The target is a luciferase domain-containing protein from *Nonomuraea jiangxiensis*, and the binder is an antibody Fv with one heavy and one light variable domain. Residues are numbered sequentially along each chain.

Target sequence: MGRVTRRHPAVREPAFPYAAQAIDSLRSWPALAPAHHDNGVVFTAEDREIVRFNGRGTAHLHLTRPVLDRLMDVLAKSVHLGLATEPGWVVISLEDSMDLHALLALVSVAIKANAEPPAEETVTDGMTSRG

Starting design, heavy then light: VH: EVQLVESGGGLMRPGGSLKLSCAASGFDFEFSSMSWVRQTPEKRLEWVAYIRFFNGETYYADTEKGRFTISRDNAKNTLYLQLSSLKIEDTAMYYCVRSEVIPGLGDYWGQGTSVTVSS VL: DIKMTQSPSSMYASLGERVTFTCKASQDIGSVLSWFQQRPGKSPKTLIYRADRLDDGVPSRFSGSGSGQDYSLTISSLEYEDMGVYFCLQNDLTRWTFGGGTKLELK

The predicted pose of the binder on its target:
Amino acid sequence: MGRVTRRHPAVREPAFPYAAQAIDSLRSWPALAPAHHDNGVVFTAEDREIVRFNGRGTAHLHLTRPVLDRLMDVLAKSVHLGLATEPGWVVISLEDSMDLHALLALVSVAIKANAEPPAEETVTDGMTSRG
Amino acid sequence: EVQLVESGGGLMRPGGSLKLSCAASGFDFEFSSMSWVRQTPEKRLEWVAYIRFFNGETYYADTEKGRFTISRDNAKNTLYLQLSSLKIEDTAMYYCVRSEVIPGLGDYWGQGTSVTVSS
Amino acid sequence: DIKMTQSPSSMYASLGERVTFTCKASQDIGSVLSWFQQRPGKSPKTLIYRADRLDDGVPSRFSGSGSGQDYSLTISSLEYEDMGVYFCLQNDLTRWTFGGGTKLELK
Repeated sequence: MGRVTRRHPAVREPAFPYAAQAIDSLRSWPALAPAHHDNGVVFTAEDREIVRFNGRGTAHLHLTRPVLDRLMDVLAKSVHLGLATEPGWVVISLEDSMDLHALLALVSVAIKANAEPPAEETVTDGMTSRG
Repeated sequence: EVQLVESGGGLMRPGGSLKLSCAASGFDFEFSSMSWVRQTPEKRLEWVAYIRFFNGETYYADTEKGRFTISRDNAKNTLYLQLSSLKIEDTAMYYCVRSEVIPGLGDYWGQGTSVTVSS
Repeated sequence: DIKMTQSPSSMYASLGERVTFTCKASQDIGSVLSWFQQRPGKSPKTLIYRADRLDDGVPSRFSGSGSGQDYSLTISSLEYEDMGVYFCLQNDLTRWTFGGGTKLELK
């Protein structure tokens, strides 16, 4: 504690650099609006929470249950997952550049997933085949 | 099984235009990001363009910006690359590449379509 | 703006040999690196992602290692079907940079 990094005197090193980079990037996305919480920032799309940052190195992403079920195997191959406490949400530990890139791609998925009304018509597409 | 079939290549003169297509099957095309990558006669691989599944956001290699247009038709499971103002240096095998939602995982490459630009 | 340099550009090896390919990035890429194989007359196929993770269906004789700027791909015992060109790739959401490739030829 108290060490000073040389060579770039105007630069501050964030405690969680990949989370900071994610927040900086997401600020420029026109589909997202930032909202401050007690301990971090939440990005919303059309009044739905998409991704939460809590001042730590993790992102809490709202993929919704159906999308998460489709993506779980890909997520397990590609990111450092943390414990999730809410259905349809996933926690991603932003420990390296791959986690950051994966998160930004997944925010796009989450925006699309949350734009569709939950009770949309699936009845006409649901063939009555027995499982 | 994942399949990507490119078409539309051919012999062109400099300044010409060509539209490449990539027919996709065996995976969730709407939920996939797609790229075009080319391989020069010298066997170098060069990324050309990328299109995200969401809203069709597009990204281009610096040298190709403005001359090429990547697009997709999710109803037809087809990826496109419009080549314009062709140069001899655009001579290459053009590959359609499916990325998982997250780039760099399990990428699938088509068989390629050849574009030759000569005078 | 990241440059990927592969060396050597070609190499000769005998069946059963241990073969190692190298790839150097112009800056730290945080292990965001993939290896691809292109057999003669075929399209490229992914072998390794995230520097050291085998893609599905890739034989266990392939392994990847490295961090920061220096990465390698190893074939523990060369088989005839391994002949071809090996490429490394760094990518992020908006830019892909390939190495120049290493051609593996039978001695």

The starting design sits across helices of the target. Heavy D28 forms a salt bridge with target R70, and heavy F31 packs on R70, L71 and V109. Heavy F53 and F54 lie against V109 and K112, while heavy E100, I102 and L105 cover V74, S78 and A102. On the light side, R50 reaches S78, D96, D99 and M98, D56 pairs with K77, V32 packs on M98, and L93 packs on H101.

Both the structures and the effects described here are computed at the binding interface, not measured; whether any of these designs really binds is unknown.

## Heavy L105 and light R53

The first candidate combines heavy L105M with light R53G. Heavy L105 packs on target S78; light R53 only grazes K77. Hypothetically, would these substitutions make the binder worse at binding the target or better?

Worse, by prediction, so the starting design remains the incumbent. The model gives no reliable placement for either new side chain. Glycine removes a long, charged side chain near K77, which may matter, but the pair cannot be separated.

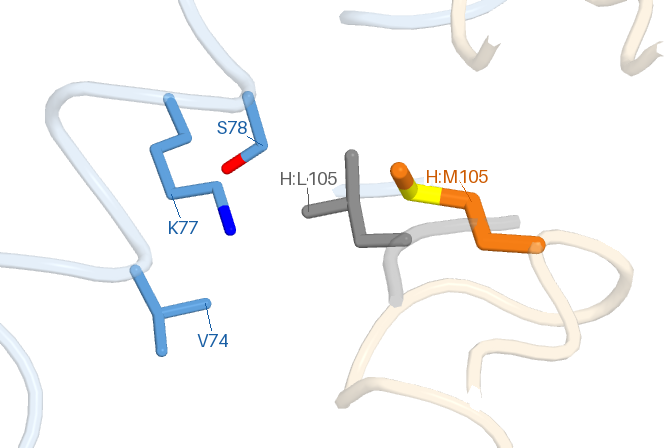
Heavy L105M, with the old side chain in gray, the new one in orange and target residues V74, K77 and S78 in blue. Throughout, dashed lines are the polar contacts of just the one model drawn; a bond that most other predictions lack is treated as absent in the text.

## Heavy L105 and light D92

Heavy L105W now comes with light D92Y. Heavy L105 still packs on target S78, and light D92 makes marginal contact with H101. I need a binder at least as good as the incumbent. Does this candidate clear that bar?

No, it is predicted to fall short, and the incumbent stays. The new contacts are too uncertain to read. Tryptophan is much bulkier than leucine and may fit poorly beside S78, though tyrosine could equally be at fault.

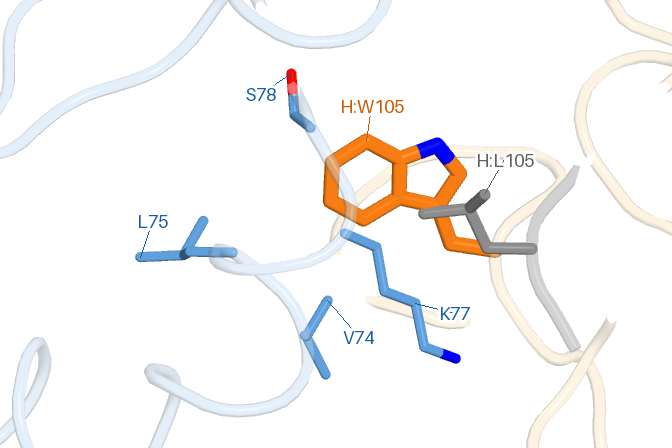
Heavy L105W, shown with target residues V74, L75, K77 and S78.

## Heavy F31 and light R53

This candidate carries heavy F31D and light R53Y. Heavy F31 packs on target R70, L71 and V109, and light R53 lightly touches K77. Would one anticipate it to bind the target less well than the incumbent?

Yes, weaker binding is predicted, and the incumbent is unchanged. Neither replacement has a trustworthy position. Aspartate could attract R70, but it is a poor match for the greasy L71 and V109, a plausible cost here.

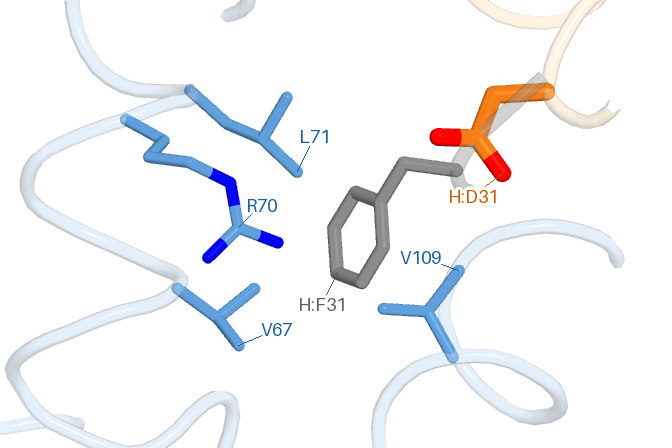
Heavy F31D, shown with target residues V67, R70, L71 and V109.

## Heavy E30, heavy F31 and light G30

Three substitutions arrive together: heavy E30D, heavy F31L and light G30E. Heavy F31 packs on target R70, L71 and V109; neither residue 30 has a steady target contact. Hypothetically, would they make this binder worse at binding the target or better?

Worse, by prediction; the incumbent holds. The modelled contacts are not dependable, so they do not explain the result. Leucine keeps position 31 apolar but gives up the aromatic ring, and any of the three changes could be responsible.

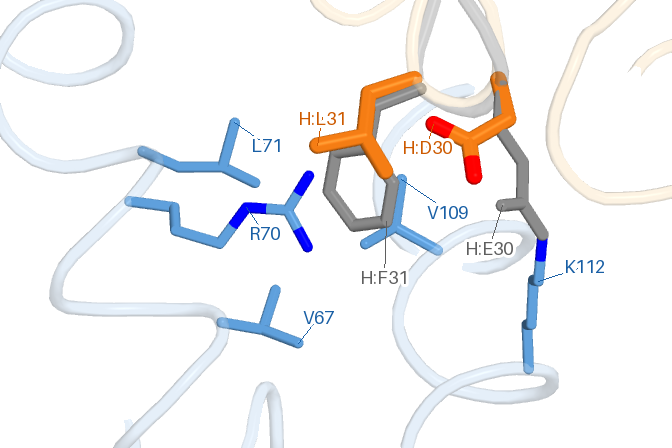
Heavy F31L and heavy E30D, shown with target residues V67, R70, L71, V109 and K112.

## Light D92 alone

Light D92R is a single substitution, so its effect can be isolated. The old aspartate makes slight contact with target H101. I need a binder at least as good as the incumbent. Does the D92R variant clear that bar?

No, the prediction puts it below the incumbent, which is kept. Where the arginine settles is unclear. One inference is that a long, positively charged side chain suits the spot beside H101 poorly.

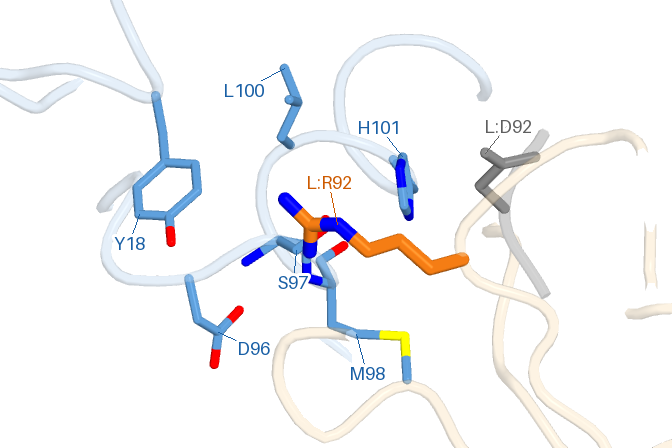
Light D92R, shown with target residues Y18, D96, S97, M98, L100 and H101.

## Heavy D28, heavy E30 and light R50

Here heavy D28L, heavy E30M and light R50W are combined. Heavy D28 has its salt bridge with target R70, and heavy E30 has no steady contact. Light R50 hydrogen-bonds to the backbone of S78, forms salt bridges with D96 and D99, and packs on M98. Would one anticipate weaker binding than the incumbent's?

Yes, weaker binding is predicted, and the incumbent remains. The new side chains cannot be placed with confidence. Leucine and tryptophan carry no charge, so neither can replace the old salt bridges; that loss probably contributes.

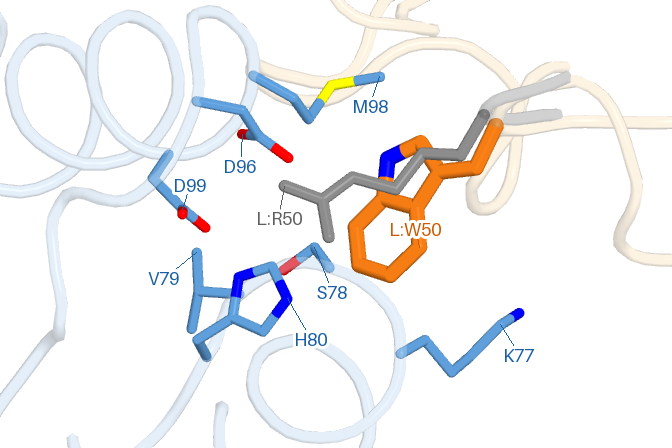
Light R50W, shown with target residues K77, S78, V79, H80, D96, M98 and D99.

## Light Y49 and light R53

Light Y49E and light R53I change two neighbors of target K77, each of which touches it only slightly. Hypothetically, would this pair make the binder worse at binding the target or better?

Worse, by prediction, leaving the incumbent in place. A glutamate near a lysine looks attractive on charge alone, yet no reliable new contact emerges. The contacts leave the result unexplained.

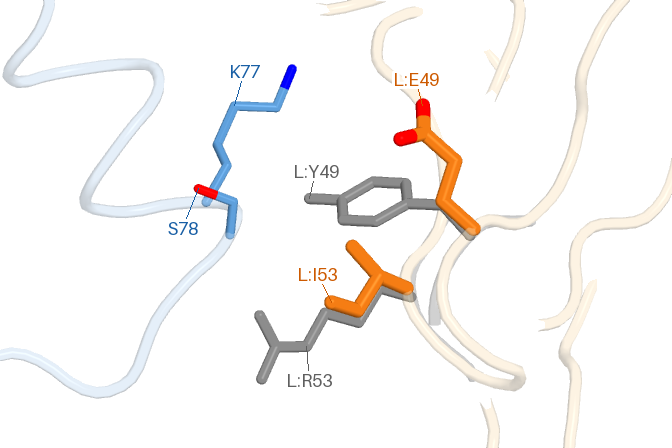
Light R53I and light Y49E, shown with target residues K77 and S78.

## Heavy F31 and light Y49

Two substitutions seen before now meet: heavy F31D and light Y49E. Heavy F31 packs on target R70, L71 and V109; light Y49 just reaches K77. I need a binder at least as good as the incumbent. Does this candidate clear that bar?

No, it is expected to fall short, and the incumbent carries on. The new placements are again unreliable. Putting a charge against L71 and V109 is a likely cost, but Y49E may share the blame.

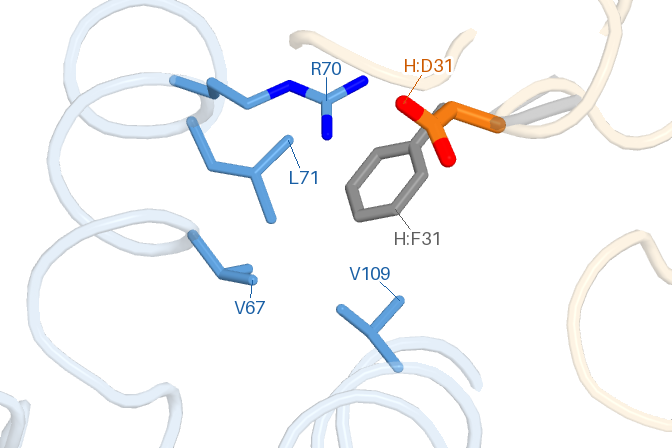
Heavy F31D, shown with target residues V67, R70, L71 and V109.

## Heavy F31, heavy I102 and light L93

This candidate makes three conservative substitutions: heavy F31Y, heavy I102V and light L93I. Heavy F31 packs on target R70, L71 and V109, heavy I102 on V74, S78 and A102, and light L93 on H101. Would one anticipate weaker binding than the incumbent's?

Yes, weaker binding is predicted, so the incumbent stays. None of the new contacts can be trusted. Tyrosine adds a polar hydroxyl in an apolar patch, a possible cost, but the three effects cannot be told apart.

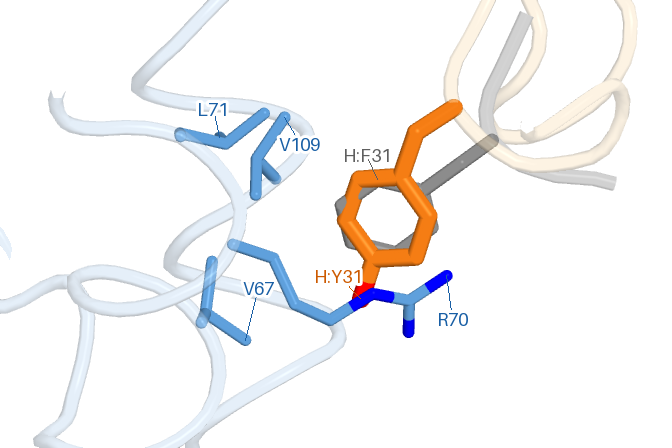
Heavy F31Y, shown with target residues V67, R70, L71 and V109.

## Heavy F54 and light D92

Heavy F54D is paired with light D92L. Heavy F54 packs on target K112, while light D92 barely meets H101. Hypothetically, would these substitutions make the binder worse at binding the target or better?

Better, by prediction, and this candidate becomes the incumbent. Heavy D54 now hydrogen-bonds to S108, and light L92 packs on H101. The gain comes despite light R50 losing its salt bridges with D96 and D99. Polar pairing at S108 and apolar packing at H101 may both help; their shares are unknown.

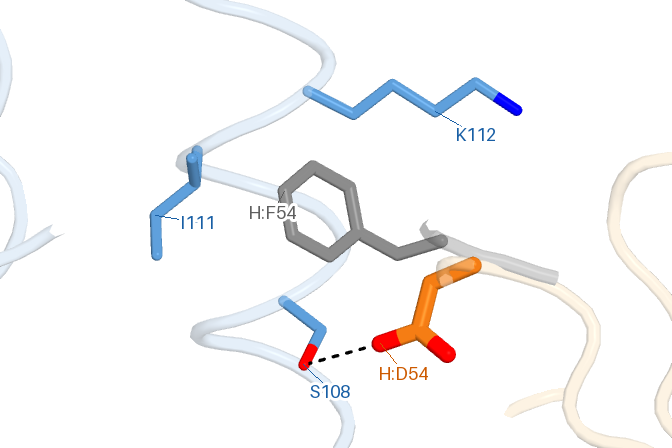
Heavy F54D, shown with target residues S108, I111 and K112.

## Heavy E30, heavy S33 and light G30

Added to the new incumbent are heavy E30D, heavy S33N and light G30E. Heavy E30 makes slight contact with target K112; the other two have no steady contact. I need a binder at least as good as the incumbent. Does this candidate clear that bar?

Yes, and it is predicted to surpass it, so it takes over. Light E30 gains a hydrogen bond to H101, heavy D30 still only grazes K112, and heavy N33 touches nothing steadily. The polar link to H101 is the likeliest contributor, though not an isolated one.

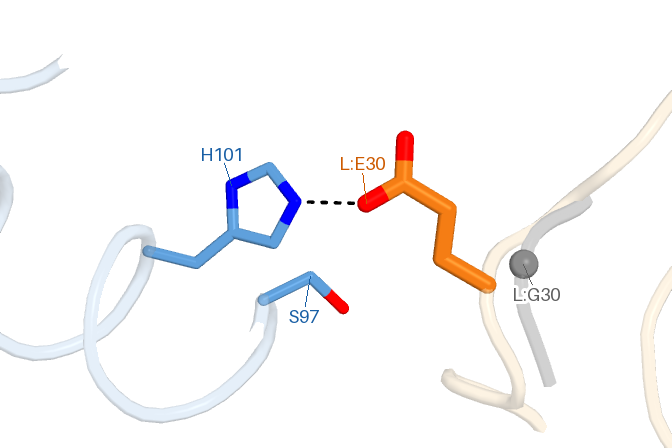
Light G30E, shown with target residues S97 and H101.

## Heavy F53, heavy L105 and light E30

The next three are heavy F53Y, heavy L105G and light E30Y. Heavy F53 packs on target S108, V109 and K112, heavy L105 packs on S78, and light E30 hydrogen-bonds to H101. Would one anticipate weaker binding than the incumbent's?

Yes, much weaker binding is predicted, and the incumbent is retained. The replacements have no dependable positions. Glycine has no side chain to cover S78, a probable loss, but the other two substitutions may matter as much.

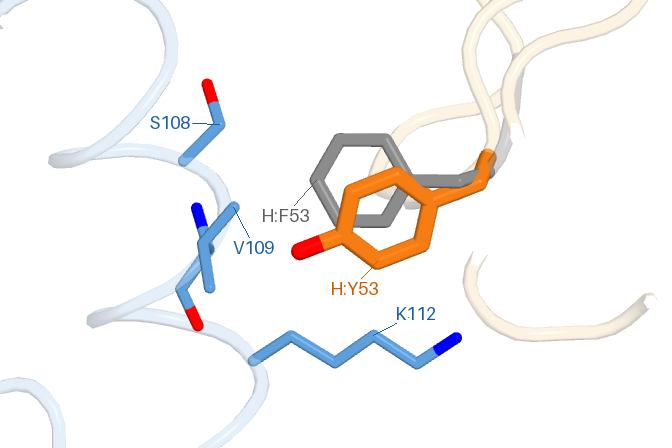
Heavy F53Y, shown with target residues S108, V109 and K112.

## Heavy P103 and light L92

Heavy P103L and light L92F are tried together. Both old residues pack on target H101. Hypothetically, would they make this binder worse at binding the target or better?

Neither, by prediction: the two are about level, and the incumbent is kept. The binder shifts in the model. Heavy L103 packs on V74 and light F92 on S97, while heavy E100 and I102 lose contacts with V74 and S78 respectively. Gains and losses may roughly cancel.

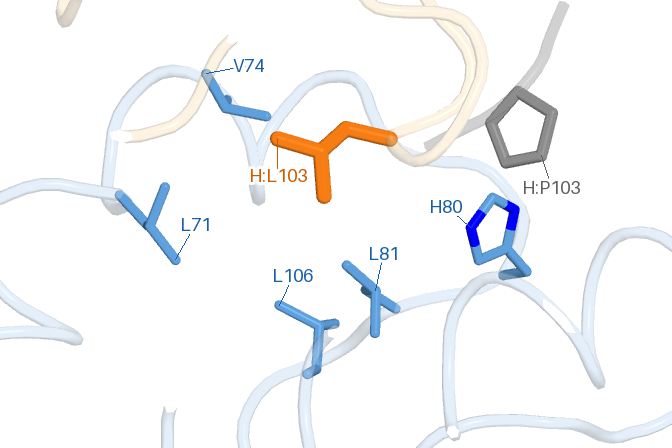
Heavy P103L, shown with target residues L71, V74, H80, L81 and L106.

## Heavy D54 alone

Heavy D54R stands alone. In the incumbent, D54 lies close to target S108 and K112 but touches them only lightly. I need a binder at least as good as the incumbent. Does the D54R variant clear that bar?

No, it is predicted to fall far short, and the incumbent stays. The arginine has no settled position. It swaps a negative charge for a positive one near K112, so repulsion between like charges is a reasonable inference.

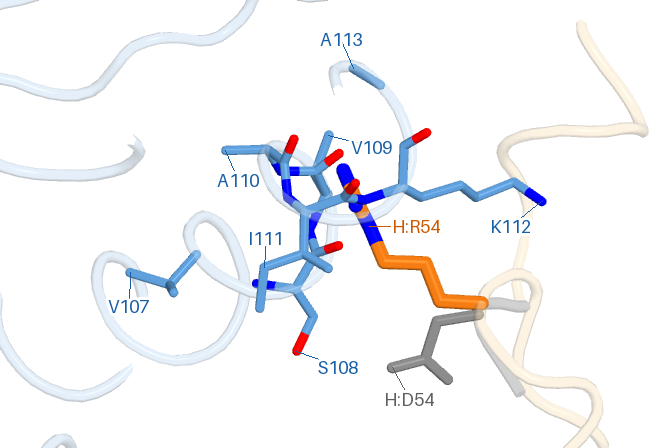
Heavy D54R, shown with target residues V107, S108, V109, A110, I111, K112 and A113.

## Heavy F31 and heavy I102

Heavy F31L and heavy I102V trim two apolar side chains. Heavy F31 packs on target V67, R70, V109 and K112; heavy I102 packs on V74, S78, A102 and L106. Would one anticipate weaker binding than the incumbent's?

No; better binding is predicted, and this candidate becomes the incumbent. Heavy L31 packs on R70 and L71, and V102 keeps all four of I102's contacts. Heavy D30 also gains a salt bridge with R70, and light D56 one with K77. Smaller apolar residues seem to suffice here, with added charge pairing a likely help.

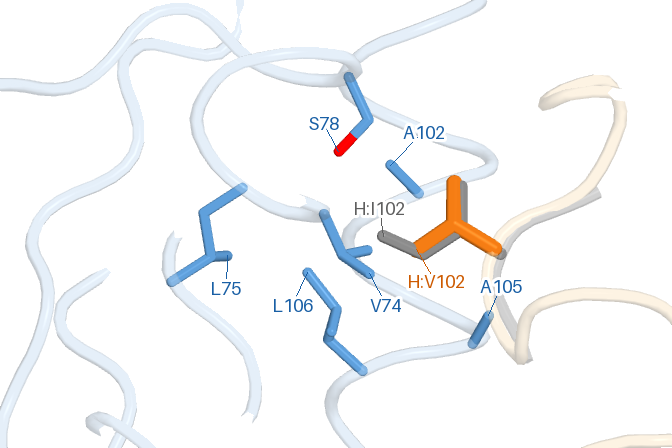
Heavy I102V, shown with target residues V74, L75, S78, A102, A105 and L106.

## Heavy N55 alone

Heavy N55G is another single substitution. N55 has no steady contact with the target. Hypothetically, would it make this binder worse at binding the target or better?

Better, and by a large margin, in the prediction; it becomes the incumbent. G55 touches nothing either, but its neighbor heavy D54 now forms a salt bridge with K112, and heavy V101 packs on L71. Light D56 loses its salt bridge with K77. Glycine's flexibility may let the loop settle better, an indirect effect.

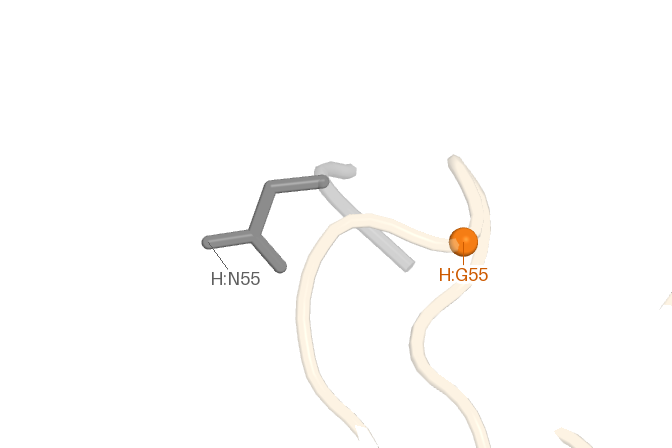
Heavy N55G, with no target residue close enough to be drawn.

## What this target wants from a binder

The last incumbent is the best design overall, predicted to bind far better than the start.

Final design, heavy then light: VH: EVQLVESGGGLMRPGGSLKLSCAASGFDFDLSNMSWVRQTPEKRLEWVAYIRFDGGETYYADTEKGRFTISRDNAKNTLYLQLSSLKIEDTAMYYCVRSEVVPGLGDYWGQGTSVTVSS VL: DIKMTQSPSSMYASLGERVTFTCKASQDIESVLSWFQQRPGKSPKTLIYRADRLDDGVPSRFSGSGSGQDYSLTISSLEYEDMGVYFCLQNLLTRWTFGGGTKLELK

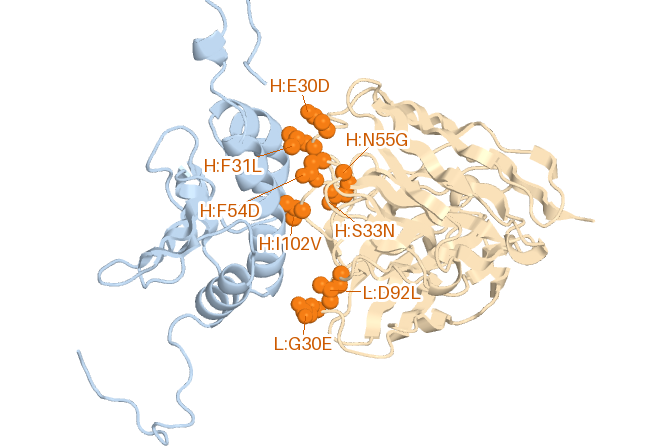
The whole final complex, with the target pale blue, the binder pale orange and side chains that differ from the start as orange spheres.

The predictions favor negative charge facing the target's basic residues. In the final model, heavy D28 and D30 pair with R70, and heavy D54 pairs with K112. Position 54 gives the clearest lesson: arginine alone there is predicted to be far worse. Heavy G55 is favored without touching the target, so loop residues behind the contacts deserve attention.

Between these charges, the target's helices favor modest apolar side chains. Heavy L31, V101 and V102 cover L71, V74, A102, L106 and V109. Aspartate at heavy 31 appears only in weaker candidates, always with a partner. Leucine at 31 and valine at 102 each appear in both a weaker and a stronger combination, so context matters. Heavy L105 is best left alone on present evidence: methionine, tryptophan and glycine all accompany predicted losses, none tested singly.

On the light side, R50 holds the backbone of S78 and packs on M98, and R53 reaches the backbone of K77; every candidate replacing either is predicted weaker, though always with other changes. Near H101, glutamate at light 30 and leucine at light 92 are favored, while arginine at 92 is disfavored even alone. The salt bridge from light D56 to K77 seems dispensable, since the best design lacks it.